# Stepping through mutations in a minibinder against an archaeal metallopeptidase

The target is a metallopeptidase from Archaea.

Target sequence: MSKYRERLRVADDFKDVFAIVKDAVEDRFGMRRAGLNLLLQDMPSFIGAYHVLGSNSIVINRYLLNAVKSIARSKEEYNSYIFVVLTHEYLHSLGVVDEYKVRTMTYGLCRDLLGDEHTATIMAKGDPMSYFPELRMLTRLAFGREYEVVKEFDTSNLSYIA

Starting binder: QVLALFSFFFWSFADSEDLSREEKKDILEEFLEWLEKMYEANKKAMEEDGDDDDEDDRKFQKNLEEQIEAVKKLLEELD

The predicted pose of the binder on its target:
């Protein structure tokens, strides 16, 4: 089992998963950055996450995240969803703007570091919605306007925000 | 620009061969509604802070404007 697969299997929070994302992206592509915040916000069910150009924030759809948590069959499946979503947005924050390229890089990273049959690789090949077809049954209009800041998300540098 | 914000949306949109033109239009209209609500909420929050604007808040507001415009253009292409 690769070191990334074991780390992903045992990760307990967003900080743990994001540390894996940063290490994996640096290992595979030689890119890294610091100073990112994670926000959780309810959005329509067809939006997984976003990154605001010129900001230091990644925002994950809390409505979808909670739905995935309730239907995932294991902690590793849940962590794999978070890993794919965070990798995608992290690459955007590193300046990879083209969506097709980000999707290709995410899939290739998952395949090369986690293996062809890993849950994250399957999600990245298609999309998480295909892996969890139950998500298509969610009400698309269920969203809120407030956001939640995830504490201790990026603790790998001197700009740590608690 | 729009592509950088729509991880799930664009993955589903780009790869879905079974979504009709009407379904894609409905999804984009829902997204536009959400973007406009975010824009108004952020604008109101910035006004309540008076003139003590955070540079990040101004960047967020500008990014929302650009995304709204981009989605409107995509909707026009579907008509």
């Amino acid at each position: 089992m690769s070191k990334y697969r074991e780390r992903l299997r045992v990760a307990d929070d967003f900080k743990d998963v994001f540390a894996i994302v940063k290490d994996a992206v640096e290992d595979r592509f030689g890119m890294r950055r610091a100073g990112l915040n994670l926000l959780l916000q309810d959005m329509p069910s067809f939006i997984g996450a976003y990154h605001v150009l010129g900001s230091n924030s990644i925002v994950i759809n809390r409505y979808l995240l909670n739905a995935v948590k309730s239907i995932a069959r294991s902690k590793e499946e849940y962590n794999s969803y978070i890993f794919v979503v965070l990798t995608h947005e992290y690459l955007h924050s590193l300046g990879v703007v083209d969506e097709y390229k980000v999707r290709t890089m995410t899939y290739g990273l998952c395949r090369d570091l986690l293996g062809d049959e890993h849950t994250a690789t399957i999600m990245a090949k298609g999309d998480p919605m295909s892996y969890f077809p139950e998500l298509r049954m969610l009400t698309r209009l269920a969203f809120g306007r407030e956001y939640e800041v995830v504490k201790e998300f990026d603790t790998s540098n001197l700009s740590y925000i608690a | 620009q729009v592509l950088a914000l729509f991880s799930f949306f664009f993955w589903s949109f780009a790869d879905s061969e079974d979504l009709s033109r009407e379904e894609k239009k409905d999804i984009l209209e829902e997204f536009l509604e959400w973007l406009e609500k975010m824009y108004e909420a952020n604008k109101k929050a910035m006004e309540e802070d008076g003139d003590d604007d955070d540079e990040d808040d101004r960047k967020f507001q500008k990014n929302l404007e650009e995304q709204i415009e981009a989605v409107k253009k995509l909707l026009e292409e579907l008509d």

Every structure and binding effect described here is a computational prediction, not a measurement.

## Step 1

Predicted affinity for the L3F/W11S/S12R variant goes down, so the starting binder remains the template. All three sites are in binder loops. L3 and S12 only graze the target, whereas W11 rests against target R103, D127 and P128. Losing that large ring is a plausible cost, but the variant cannot be placed reliably and the mutations aren't tested separately.

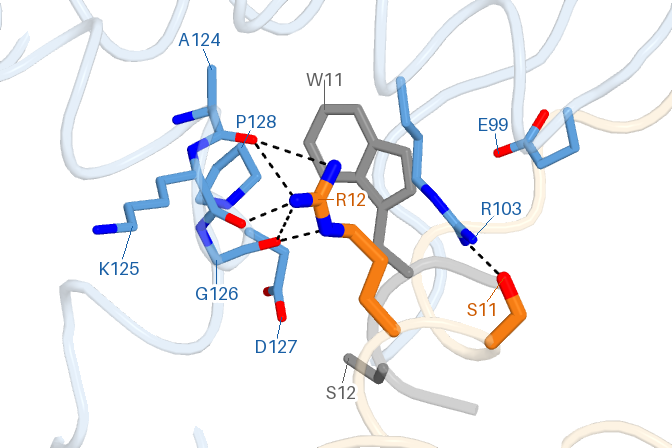
Binder S12R and W11S near target R103, D127 and P128, with old side chains gray, new ones orange and target residues blue. Each close-up shows one of several predicted models, with close polar atoms joined by dashes; the text counts only contacts that most of the models share.

## Step 2

Introduced together, L5I and D15V are a setback for predicted binding, and both are dropped. L5, on the binder's strand, leans on target Y50, while loop residue D15 forms a salt bridge with target R103. Valine cannot keep that charge pairing, and isoleucine branches closer to the backbone than leucine. Either could matter, as no dependable complex emerges.

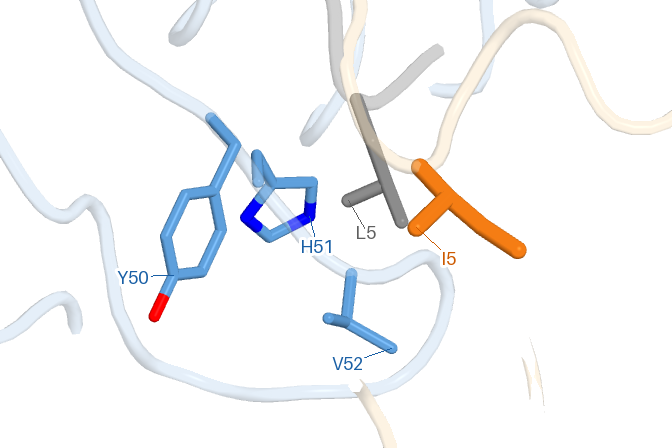
Binder L5I beside target Y50, H51 and V52.

## Step 3

A4Y/W34M vs. the template: predicted advantage to the template. Loop residue A4 contacts target H92, including through a backbone hydrogen bond. W34, in the binder's first helix, covers a largely hydrophobic patch of target M43, P44, I47, Y50 and F143. Methionine probably cannot replace so broad a ring, though tyrosine may also be at fault, and the variant's placement is uncertain.

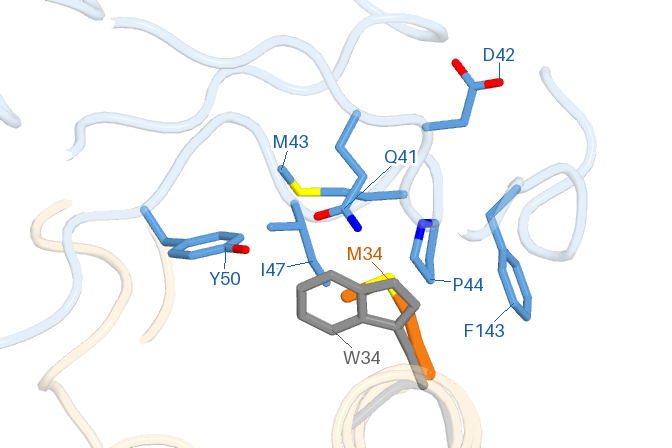
Binder W34M, overlaid on the earlier pose, with target M43, P44, I47, Y50 and F143.

## Step 4

Honestly, the F10M/N63A mutant looks like an improvement in predicted binding, and it becomes the template. In the loop after the binder's strand, F10 only brushes target R103. M10 instead nestles against target F46 and M129 and makes a backbone hydrogen bond with F46, suggesting that a flexible hydrophobic chain fits better here.

In the second helix, A63 gives up most of N63's contact with target V52, and binder F8 loses target V85 and P128. M10 is the likelier contributor, but it isn't isolated.

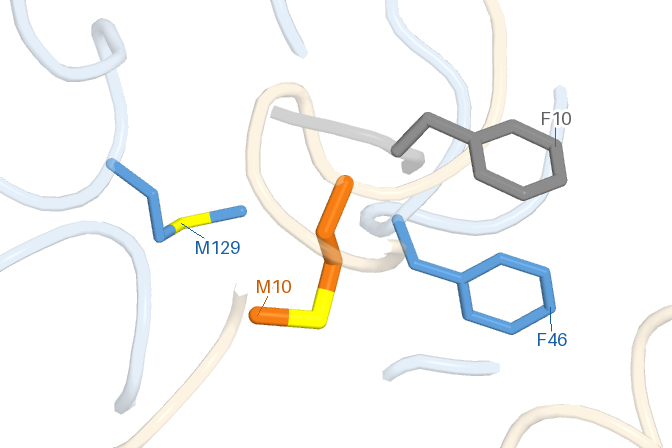
Binder F10M with target F46 and M129, the old binder overlaid on the new pose.

## Step 5

For F6K/E30K/A63S, predicted affinity falls, and the template stays. Strand residue F6 lies against target Y50, whereas K6 merely skims target E99. In the first helix, E30K removes a salt bridge to target R140 and puts like charges near each other, which is probably unfavorable. Position 63 stays marginal. The binder also shifts, and its S7 loses hydrogen bonds to target H88 and E89.

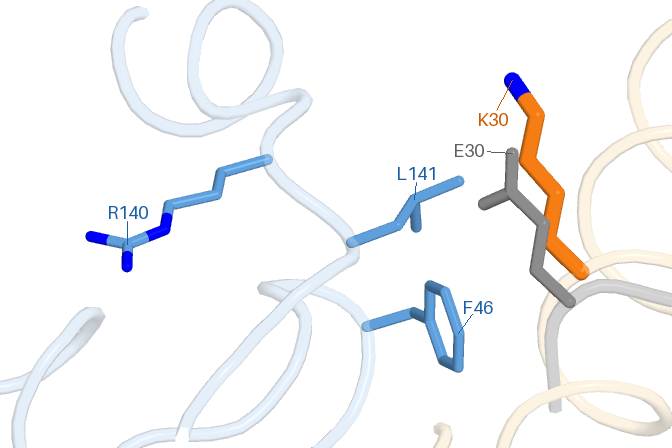
Binder E30K with target F46, R140 and L141.

## Step 6

Q1L plus A4L is a neutral change for predicted binding and is not kept. At the binder's N-terminus, position 1 has no persistent contact with either side chain, and L4 loses A4's faint touch on target L53. The added hydrophobic bulk apparently finds nothing to bury itself against.

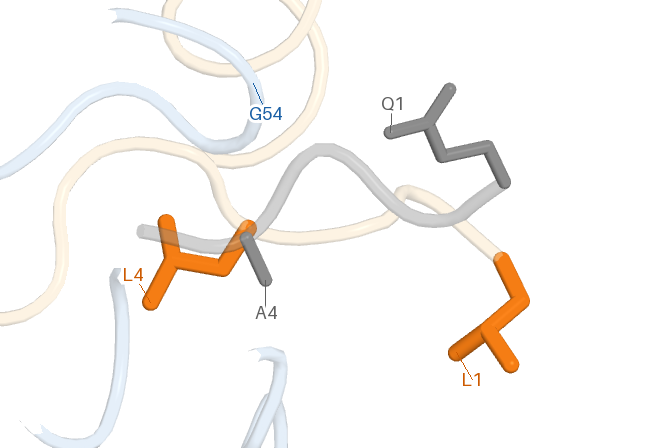
Binder A4L and Q1L with target G54.

## Step 7

S7N/A41T against the template is a predicted tie, so nothing carries forward. Strand residue S7 hydrogen-bonds to target H88 and E89 and pairs with the backbone of target A49. N7 trades these for contact with target H92 and E99. Helix position 41 touches target R145 either way. New contacts from binder L3 to target L53 and binder M38 to target Q41 may offset the lost bonds.

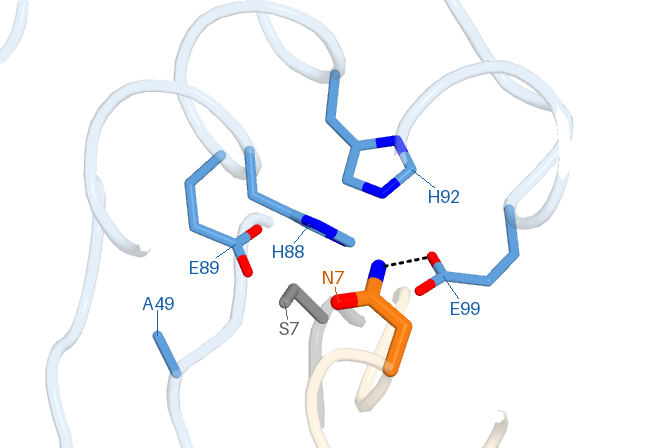
Binder S7N with target A49, H88, E89, H92 and E99.

## Step 8

The M10L/W11I mutant looks like a wash in the prediction, and the template stands. In the binder's loop, L10 keeps target F46 but loses M129 and the backbone bond. I11 sits against target E99 and R103, replacing W11's backbone bond to R103. Elsewhere, binder F8 regains target P128 while binder F6 and S7 lose contacts. Tryptophan at 11 seems replaceable here, at least by another hydrophobic residue.

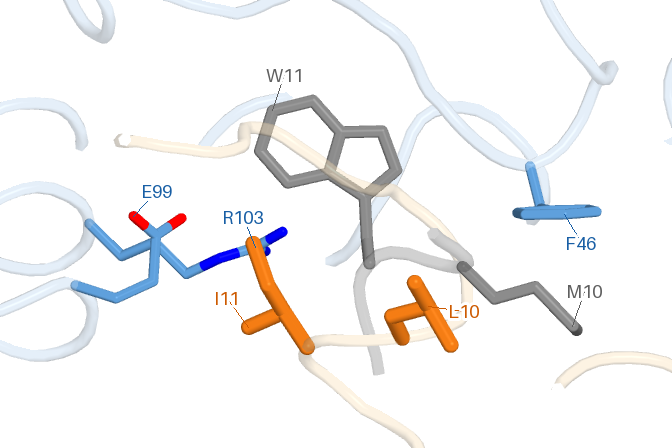
Binder W11I and M10L with target F46, E99 and R103, the old binder overlaid on the new pose.

## Step 9

Predicted affinity for the D18N/K59Q variant stays about the same, and it is set aside. Loop position 18 makes no lasting contact. In the second helix, Q59 turns K59's glancing contact into a hydrogen bond with the backbone of target L53, while contacts along the binder's strand reshuffle. An extra bond at an edge may do little more than replace one to water.

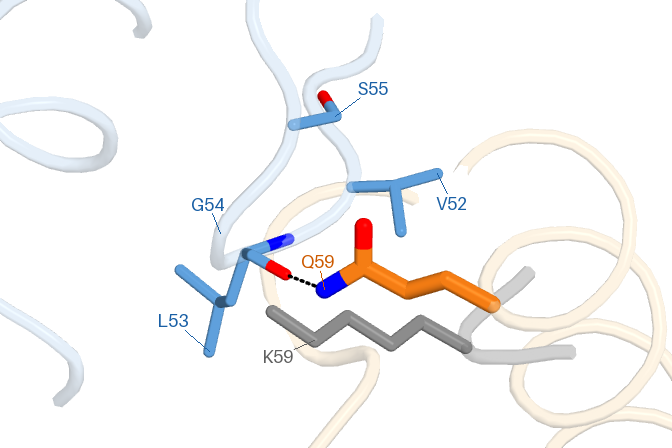
Binder K59Q with target V52, L53, G54 and S55.

## Step 10

Introduced into the template, F9M and W34M are a major setback for predicted binding, and both are discarded. Strand residue F9 lightly contacts target F46, I47 and G48, while W34 covers target M43, P44, I47 and Y50. The variant has no trustworthy docking position. W34M again accompanies a loss, which casts suspicion on it without clearing F9M.

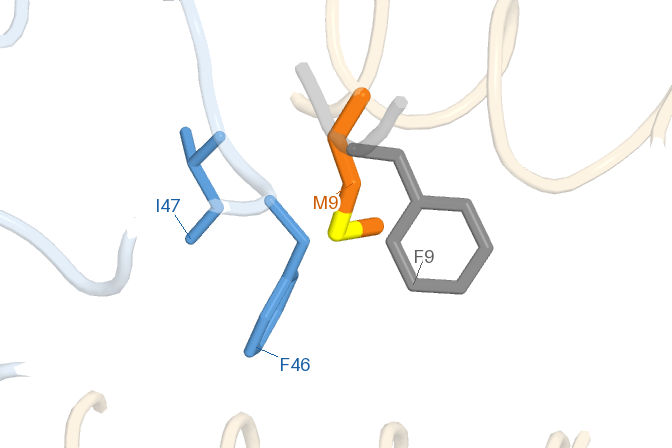
Binder F9M with target F46 and I47.

## Step 11

A4P/F6M/D56E vs. the template: predicted advantage to the variant, which takes over. Where A4 only grazes target L53, P4 forms a backbone hydrogen bond with it. M6 gives up F6's contact with target Y50, reaches H92 and V97, and pairs with the backbone of H51. Binder F8 now settles against target V85, H88 and P128, although binder S7 loses its bond to H88.

Helix position 56 moves from skimming target G54 to skimming S55 and N56. My reading is that proline's rigidity and methionine's flexibility help the binder's strand line up with the target's, but the three mutations share the credit.

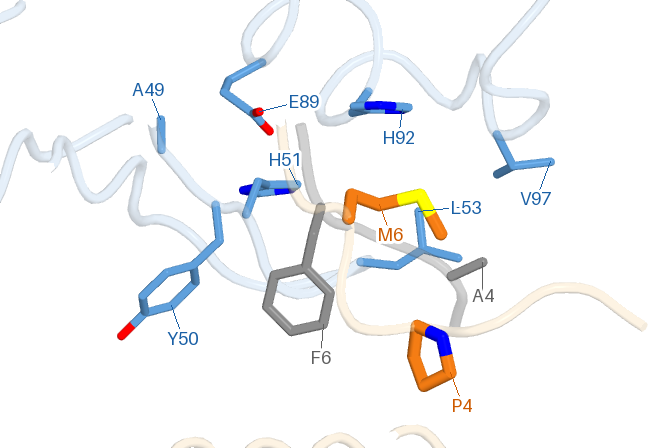
Binder F6M and A4P with target Y50, H51, L53, H92 and V97.

## Step 12

The F8M/F9D/F60A mutant looks like a big step backward for predicted binding and goes no further. Strand residue F8 sits against target V85, H88, R103 and P128, with backbone bonds to G48, A49 and E89. F9's backbone bonds to target R103, and F60, in the second helix, covers target Y50 and V52. Removing three aromatics, and adding an aspartate that suits strands poorly, probably explains why no convincing complex forms.

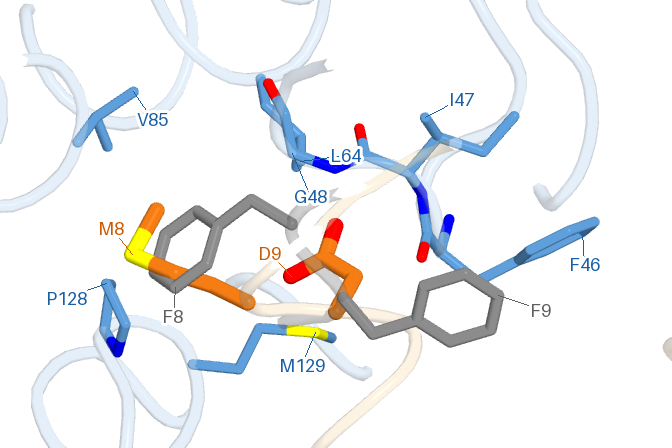
Binder F8M and F9D with target F46, I47, G48, V85 and P128.

## Step 13

With W34I/M38S, predicted affinity drops sharply, so the template is unchanged. Both mutations shrink side chains in the first helix. W34 spans the patch from target M43 to Y50, while M38 only brushes target Q41, Y50 and G144. The variant's pose is unresolved, but another loss involving W34 suggests that the patch needs a broad ring, beyond mere hydrophobicity.

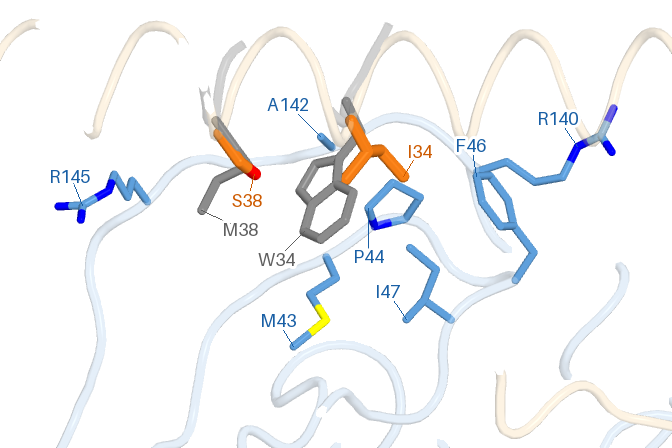
Binder W34I and M38S, overlaid on the earlier pose, with target M43, P44, F46 and I47.

## Step 14

D26Q with E30D is neutral for predicted binding and isn't adopted. In the first helix, position 26 stays on the fringe of target R140. The shorter D30 loses target L141 but keeps F46 and the salt bridge to R140, and binder F9 gains contact with target F46. Taken with step 5, this suggests that charge matters more than length at position 30.

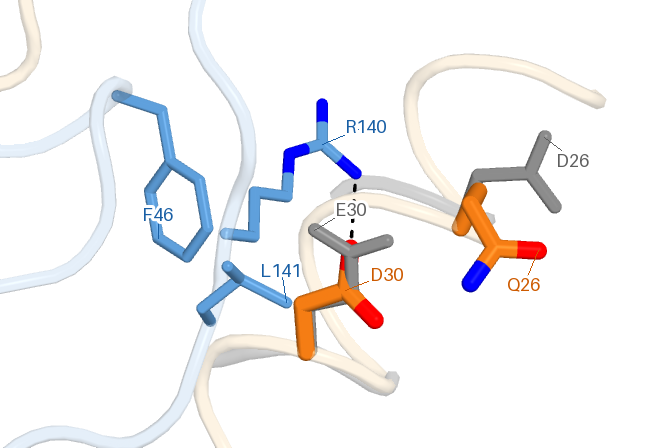
Binder E30D and D26Q with target F46, R140 and L141.

## Step 15

Between S7V/K59I and the template, the predicted advantage goes to the variant, and both mutations are kept. By now S7 has only weak contacts, including target H88 and E89, whereas V7 rests against target I47. Valine favors strands and may steady this one: binder M6, F8 and F9 gain contacts with target L53, G48 and F46, respectively. I59, like K59, only skirts target V52 and G54, now along with L53, so V7 is the easier explanation, though it is untested alone.

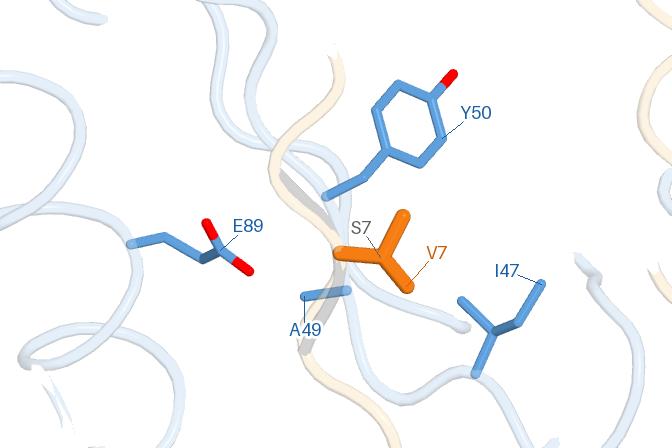
Binder S7V with target I47, A49, Y50 and E89.

## Step 16

Honestly, P4F/E56D looks like a long step backward in predicted binding, and neither mutation stays. P4's backbone bond to target L53 disappears. In the template, E56 now contacts target S55 and hydrogen-bonds to both the side chain and backbone of target N56. Neither F4 nor D56 holds any consistent contact, and binder W11 loses target F46. Aspartate may be too short, and phenylalanine lacks proline's backbone constraint.

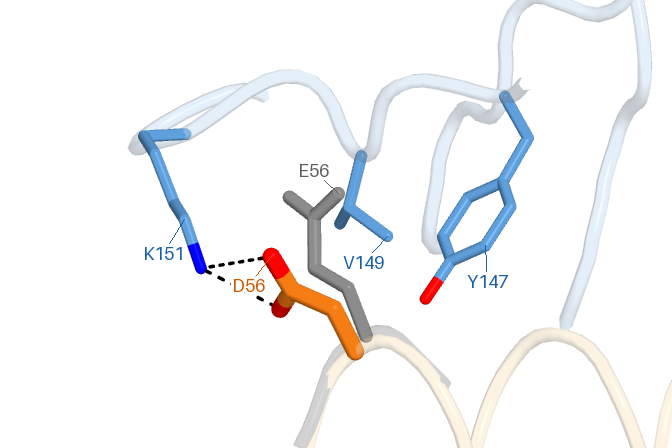
Binder E56D with target Y147, V149 and K151, the old binder overlaid on the new pose.

## Step 17

Predicted affinity for the V2I/F60L variant goes down, and the template holds. Near the N-terminus, I2 loses V2's contact with target V97. In the second helix, L60 only grazes target V52, where F60 covers both Y50 and V52. The strand pairing also slips: binder L5 replaces P4 in bonding to target L53, and binder M6 loses its bond to target H51. The smaller side chain at 60 may give the strand less support, though V2I could contribute.

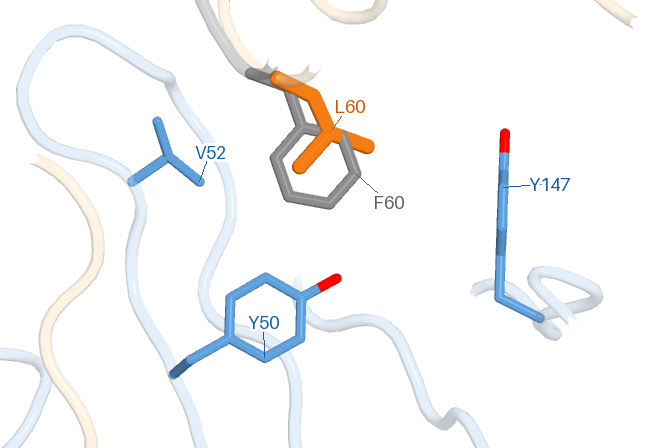
Binder F60L with target Y50, V52 and Y147.

## What this target wants from a binder

The best design comes from step 15 and carries A4P, F6M, S7V, F10M, D56E, K59I and N63A. Its predicted binding is far better than the starting binder's, with a confidently modelled interface.

Final binder: QVLPLMVFFMWSFADSEDLSREEKKDILEEFLEWLEKMYEANKKAMEEDGDDDDEEDRIFQKALEEQIEAVKKLLEELD

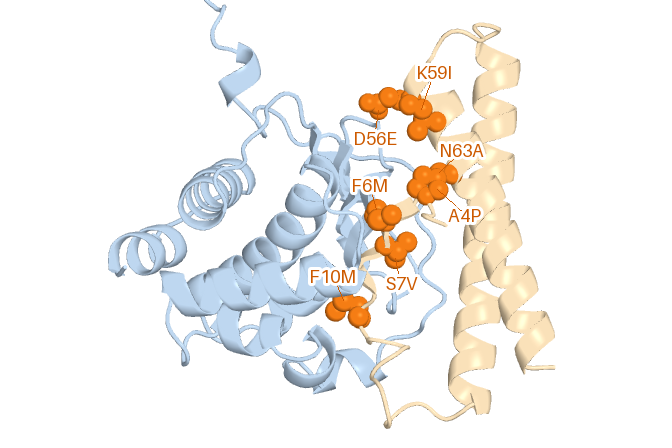
The final complex, with the target pale blue, the binder pale orange and side chains that differ from the start as orange spheres.

The predictions favor a binder strand that pairs with the target's backbone, from binder P4 at target L53, through M6 and F8, to M10 at target F46. Its side chains are best kept hydrophobic: flexible methionines at 6 and 10, valine at 7 against target I47, and phenylalanine at 8 against target V85, H88 and P128.

On the helices, they favor a broad aromatic at 34 over target M43, P44, I47 and Y50, and another at 60 over target Y50 and V52. Binder F9, I27 and F31 add nonpolar contact with target F46. The favored polar partners are an acid at 30 for target R140 and glutamate at 56 for target N56.

Avoid shrinking the aromatics at 8, 34 and 60, reversing the charge at 30, or putting an aromatic at 4, and expect little from positions 1, 18 and 26. Because the mutations always come in groups, these single-position preferences remain inferences.